The starting design was a 121-residue nanobody modelled against valyl-tRNA synthetase from Achromobacter, or possibly one domain of it.

Target sequence: MYLRLISTAVALAATSAVFGASVSAEDRKACSVTSSLGKTVMQARQAGMPMSELMDVFSKPGRADDGEFGRSLVDWAFEDPRYSTEEAKERAIRDFENEVYRACYQRAKERASQK

Starting nanobody: QVQLQESGGGLVQPGGSLRLSCAASGRTKGRLLGSWFRQAPGKEREFVAVAVEVLGMTFYADSVQGRFTVSRDDAKNTVYLQMNSLKPEDTAVYYCAIMGDEGLGFFYAYWGQGTQVTVSS

Co-folded model of the target and the binder:
């Protein structure tokens, strides 16, 4: 009777350890949404929106919890110059979206490993 | 500390419409970054729609694009999903979820219990 319980527990523990490190589909989607926000912020930067105006978008009342990362995206986006050609603007926008996704994905990996 | 309750599900014929609501209760300090997901029996939960109102953006799964509309009412702390031109393949339990800011991204922090939508003749 007791020997069956021990064998079952060992098998389940082994399989759980293998799958507990992978990033969930929901977290990958969350990073897609996050990076799309970053893309839009850089689009606004390259279109000439002043930094103060873009910061105000994330500083309106009722946004204290969800605004801090948004303001960090604005600060990050303004490390790039405003480019003069459409090709350079599109490159900056694409590269920023990828950088934001990569940063989010590193956090998603940390979230997966904490489970 | 935040609870989400979906409502508005039900049985509807193909081609019909339903409007789902997701009411948030408890303490929230920010606006909802509301998303809708769905799960059909025997399938993985899949993304449906999200409203990112800070820049007036909405995103939809390809399978619902043009048929579903996500919106929110900040005064009521509620997110909506208007579902039009419903098909049998839209049959699922629909969940709302809200994203929290985690410093390197927005991640889903709270999930509702779900509301059943059944599209059948």

Residues are numbered sequentially along each chain, without an antibody numbering scheme. Nothing was measured in the lab: the structures and the effect of every substitution are computed predictions.

The nanobody sat across several target helices. Its CDR3 laid F106 against target D66 and F69, and F107 against a patch including C31, C104 and R107, while E102 formed salt bridges with target R107 and R111. In CDR2, V54, L55, M57 and F59 covered a surface around target S36, L37, T40 and V57. CDR1 touched target R63, and framework R45 paired with target E26. Each variant was made from, and compared with, the best design so far, called the reference.

For L104Q, in the binder's CDR3, the predicted verdict was neutral. Leucine had packed against target R107, whereas glutamine only brushed it and a few neighbours, including F69 and A103. This light hydrophobic contact was apparently dispensable, and the starting design stayed the reference.

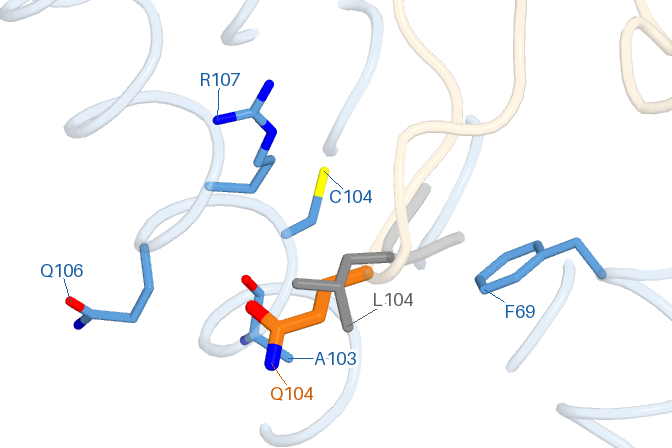
L104Q near target F69, A103, C104 and R107, with the old side chain in gray, the new one in orange and target residues in blue. Dashes in these pictures mark polar contacts in a single prediction; a bond that most other predictions lack is treated as absent in the text.

According to the prediction, L55D in CDR2 made the binder worse at holding the target. Leucine had rested on target L37, T40 and V57. Aspartate left that patch and only grazed K60 and R63, while binder M57 and D101 also lost packing. A charged group is probably a poor fit for so nonpolar a surface.

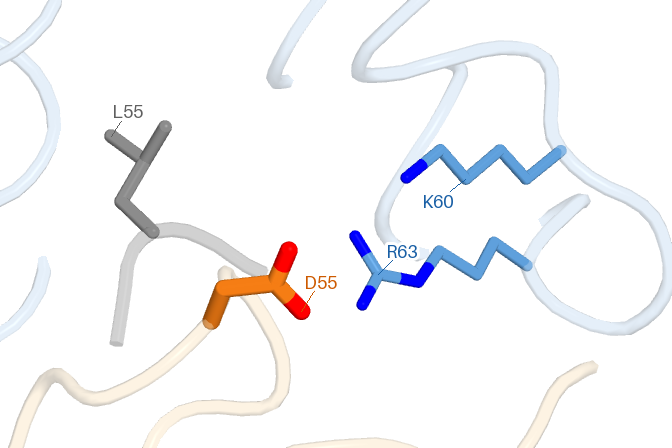
L55D with target K60 and R63, the old binder laid onto the new pose.

With R31I in CDR1, the binder's modelled hold on the target tightened. Arginine had lain against target R63, and isoleucine made no lasting contact at all. The benefit may therefore have come from removing a positive charge beside another positive charge. This variant became the reference.

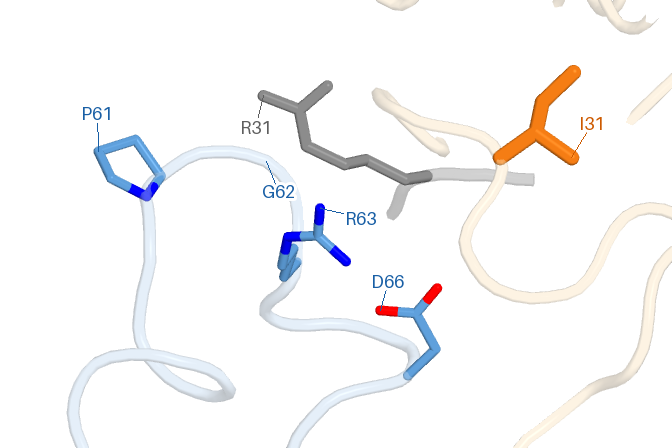
R31I beside target P61, G62, R63 and D66.

The CDR3 variant F106N behaved in the model as a severely compromised binder. Phenylalanine had packed against target L37, D66 and F69, with its backbone hydrogen-bonded to T34. Asparagine gave no reliable binding arrangement, perhaps because a small polar amide cannot replace that hydrophobic packing.

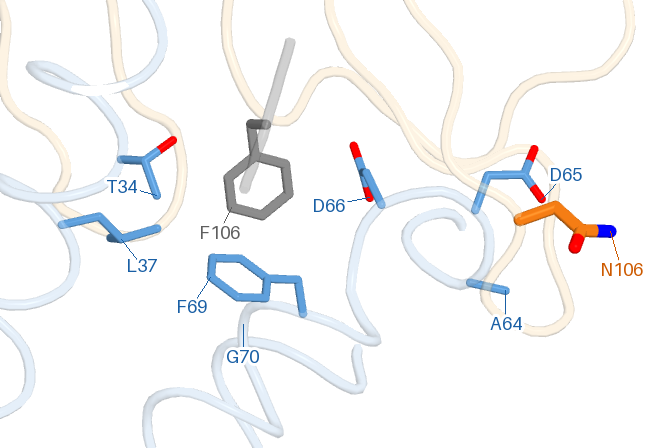
F106N laid onto the earlier design's pose, among target T34, L37, D66 and F69.

Judged against the reference, the L104F variant's predicted hold was neither firmer nor looser. Here the leucine only skimmed target F69, A103, C104 and R107, and the ring did much the same. A salt bridge appeared between binder E53 and target K60, without a net benefit.

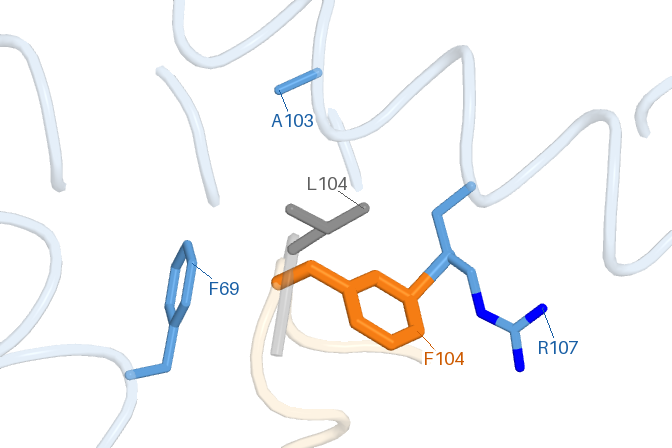
L104F near target F69, A103 and R107.

For F59W in CDR2, predicted binding moved neither up nor down. Tryptophan kept phenylalanine's contact with target S36 and reached V33 as well, and binder D101 no longer sat close to the like-charged target E68. There seemed to be room for a larger ring, but no reward for it.

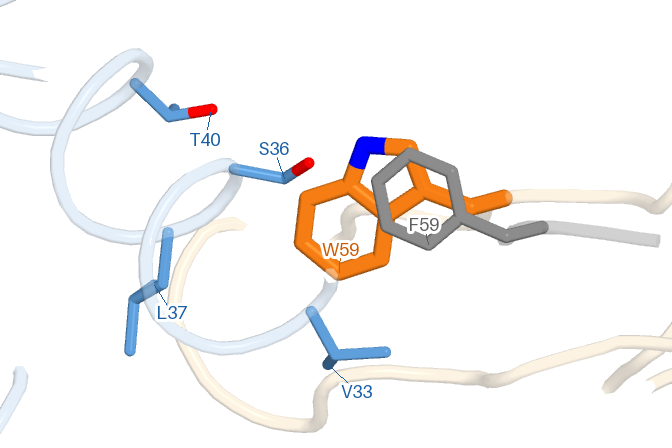
F59W with target V33, S36, L37 and T40.

D101Q, in CDR3, also drew a neutral computed verdict. Aspartate had been near the negative target E68, while uncharged glutamine packed against F69. Binder L37 contacts shifted too: residue F106 stopped touching that target side chain. Any relief from repulsion was apparently small or offset, and the reference stood.

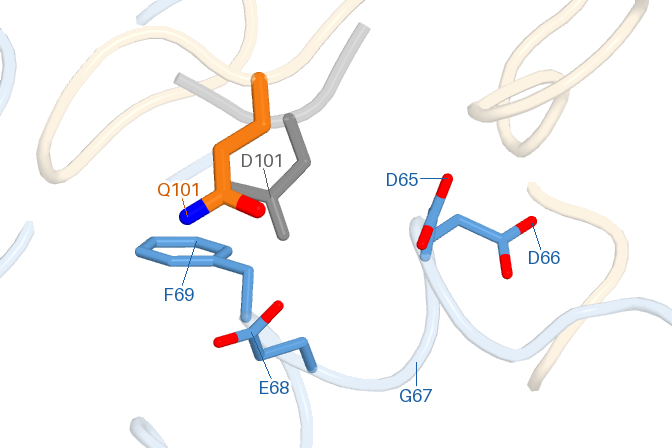
D101Q near target D66, E68 and F69.

The prediction had F106V making the binder far worse at holding the target. The ring's contacts with target L37, D66 and F69 gave way to a complex that could not be placed with confidence. Valine is hydrophobic, but it is short and branches next to the backbone, so it may lack the reach this site needs.

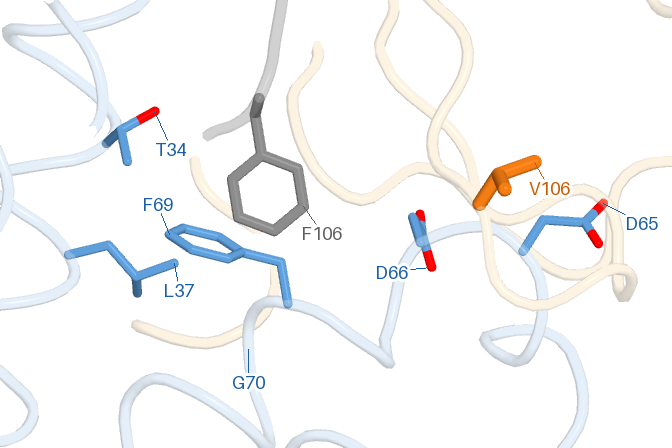
F106V laid onto the earlier design's pose, among target T34, L37, D66 and F69.

With F106Y, the predicted hold loosened sharply. Tyrosine adds only a hydroxyl to the ring that had lain against target L37, D66 and F69, yet no dependable pose emerged. The site may have no room for the extra atom, or no partner for a buried polar group.

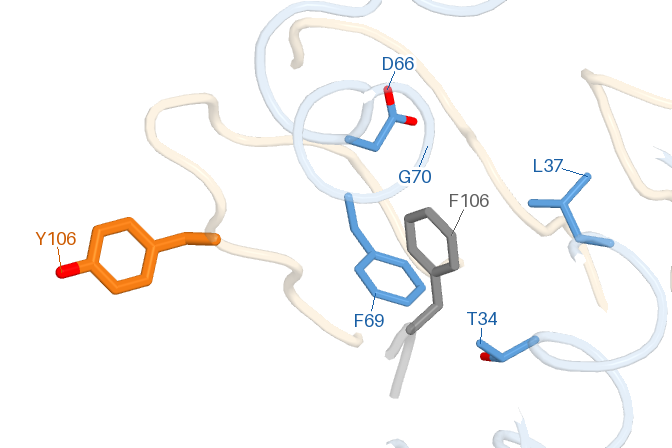
F106Y laid onto the earlier design's pose, with target T34, L37, D66 and F69.

Variant F106L behaved as a greatly improved binder in the model. Leucine kept the backbone hydrogen bond to target T34 and the packing on F69, but gave up L37 and D66. Binder L104 gained a backbone-to-backbone hydrogen bond with target C104, while framework F37 left target E26.

Leucine is nonpolar, longer than valine and less bulky than either ring, so it plausibly filled the site while letting CDR3 settle closer. The design carrying R31I and F106L became the reference.

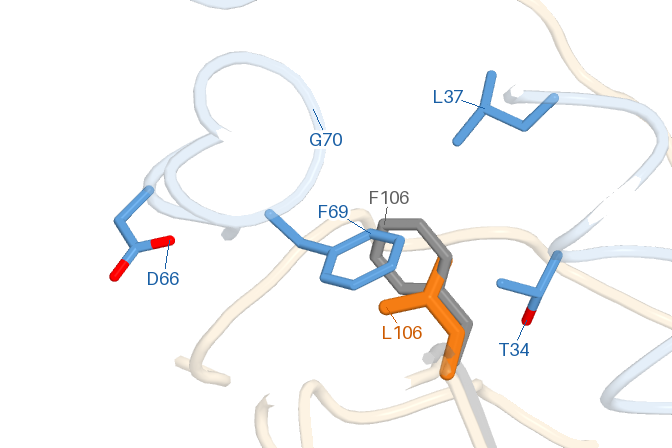
F106L among target T34, L37, D66 and F69.

Against this reference, the modelled hold of E53R in CDR2 was much looser. Glutamate had made no persistent contact, but arginine brought a positive charge close to target R63. The salt bridge from binder D74 to that residue vanished, as did the backbone bond from binder L104. Binder F37 and Y108 picked up target E26, and binder R72 moved away from R63, but repulsion from the new arginine probably outweighed these changes.

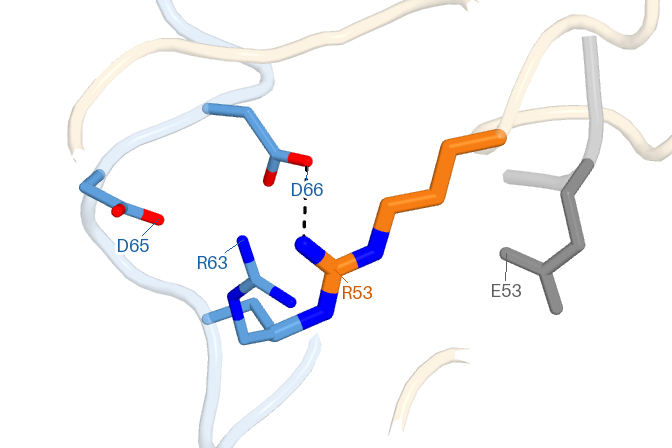
E53R with target R63, D65 and D66, the old binder laid onto the new pose.

For D101R, predicted binding went steeply downward. Locally the exchange looked attractive, since arginine kept the packing on target F69 and turned a like-charge encounter with E68 into a salt bridge. However, both CDR3 backbone bonds were lost, binder L104 to target C104 and binder L106 to target T34, and L104 moved from target R107 to W76. The long side chain seems to have won its ion pair by displacing the loop.

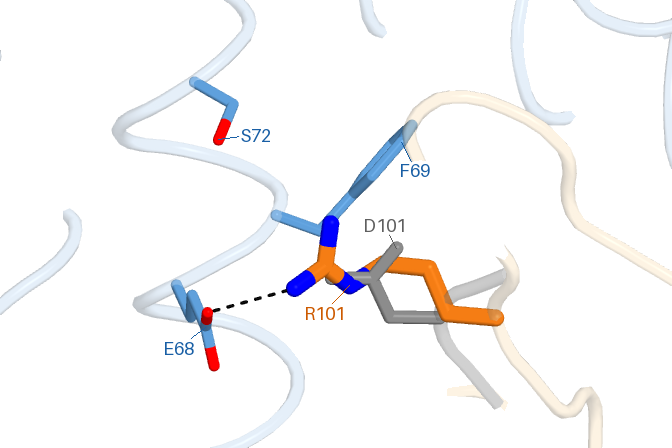
D101R with target E68, F69 and S72.

The computed verdict on L33G, in CDR1, was a large loss. Leucine had packed against target V33, and glycine offered no replacement. The pose shifted, breaking the salt bridge between binder D74 and target R63 and the packing of binder E102 on target R111. That leucine probably helped seat the whole nanobody.

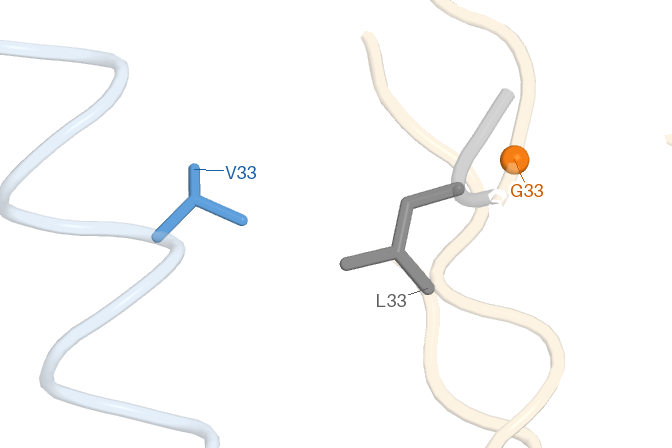
L33G opposite target V33.

According to the prediction, A109D in CDR3 left the binder no better or worse at holding the target. Alanine had no regular contact, and aspartate formed a salt bridge with target R111. Exposed ion pairs often yield little because both charges are already well hydrated, and binder E102 already engaged this arginine. The substitution was not kept.

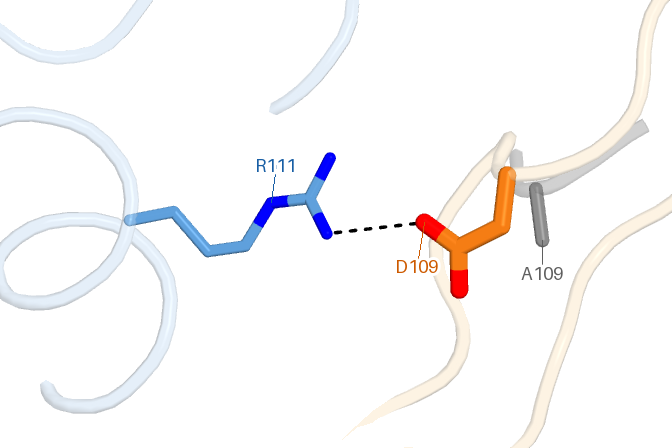
A109D beside target R111.

With L104G, the modelled hold loosened. In the reference, this leucine packed against target A103 and R107 and made the backbone bond to C104, whereas glycine barely reached the target. Binder E102 gained a backbone hydrogen bond to target R107 but lost its packing on R111. Since glutamine and phenylalanine had been tolerated in earlier references, the position may simply need a side chain to steady the loop.

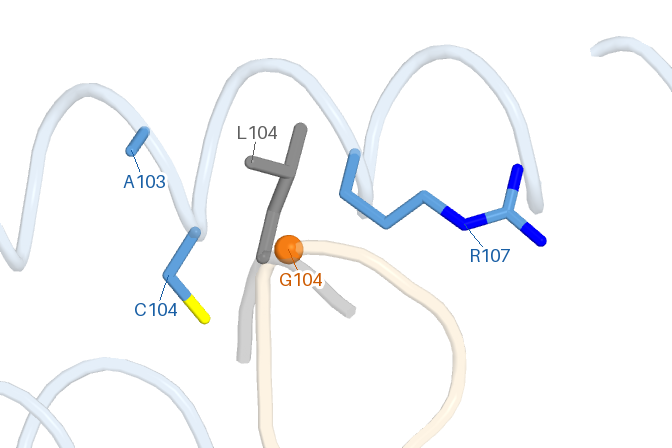
L104G near target A103, C104 and R107.

Variant Y108F, in CDR3, was predicted to be a badly compromised binder. Tyrosine had packed on target A30, and without its hydroxyl no trustworthy pose was found. That contact does not explain so large an effect.

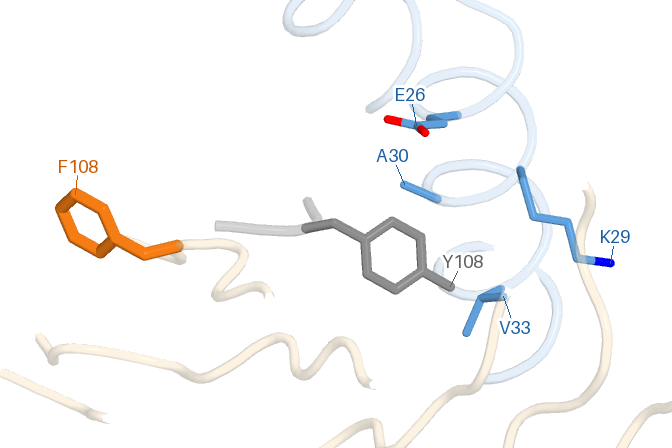
Y108F laid onto the earlier design's pose, near target E26, K29, A30 and V33.

Compared with the reference, the expected hold of F107W in CDR3 was far looser. Phenylalanine had nestled among target D27, A30, C31, C104, R107, A108 and R111, and tryptophan left the placement of the binder uncertain. A site so closely surrounded probably could not take the larger ring.

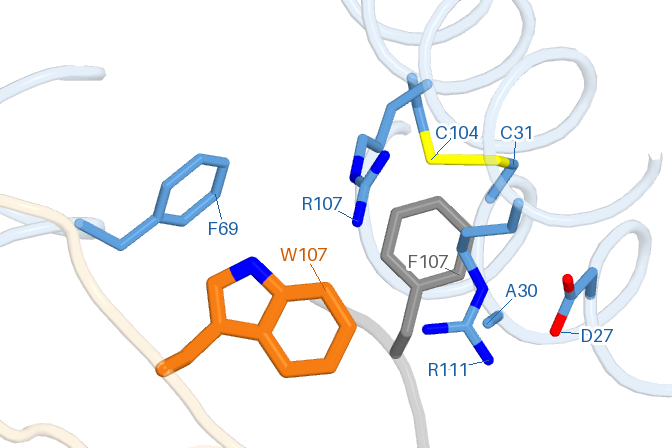
F107W laid onto the earlier design's pose, among target D27, A30, C31, C104, R107 and R111.

For L55S, the direction of predicted binding was sharply downward. Leucine had covered target L37 and T40, and serine produced no convincing pose. Together with the aspartate result, this suggests that the patch needs a sizeable nonpolar side chain.

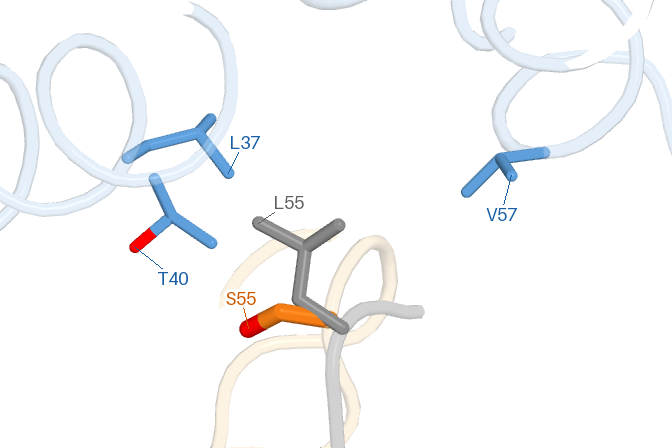
L55S laid onto the earlier design's pose, near target L37, T40 and V57.

The best design overall carried R31I and F106L. It was predicted to bind far better than the start, with a confidently modelled interface.

Final nanobody: QVQLQESGGGLVQPGGSLRLSCAASGRTKGILLGSWFRQAPGKEREFVAVAVEVLGMTFYADSVQGRFTVSRDDAKNTVYLQMNSLKPEDTAVYYCAIMGDEGLGLFYAYWGQGTQVTVSS

Its CDR1 lay along the target's loop, with binder R27 hydrogen-bonded to the backbone of R63 and D65, binder T28 and L32 against D65, and the backbone of binder G30 bonded to D66.

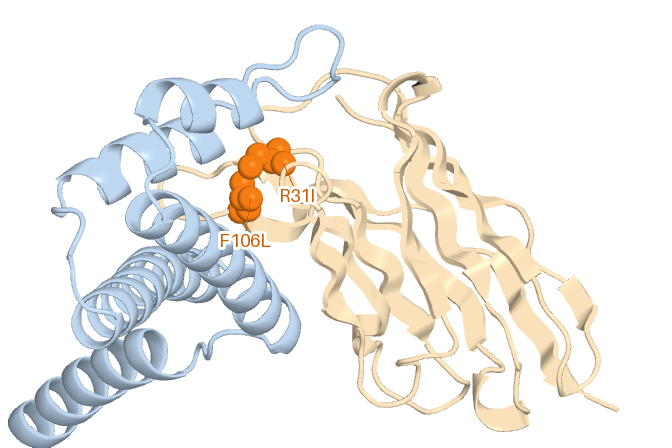
The whole final complex, with the target in pale blue, the binder in pale orange and the side chains that differ from the start as orange spheres.

For this target, the predictions favor a closely fitted hydrophobic CDR3. On the binder, that means leucine at 106 against target F69, phenylalanine at 107 between the helices bearing target C31 and C104, and tyrosine at 108 over target A30, with backbone hydrogen bonds to target T34 and C104 intact. Binder leucines at 33 and 55 should keep covering target V33 and the L37 and T40 patch. The salt bridges from binder E102, R45 and D74 belong to the best model, though none was tested directly.

Binder position 59 accepted either ring tried, and 104 tolerated several side chains but not glycine. The predictions argue against adding positive charge near target R63, small polar residues at binder position 55, a larger ring at 107 and arginine at 101. New salt bridges brought no predicted gain, and preserving the fit of the loops appeared to matter more.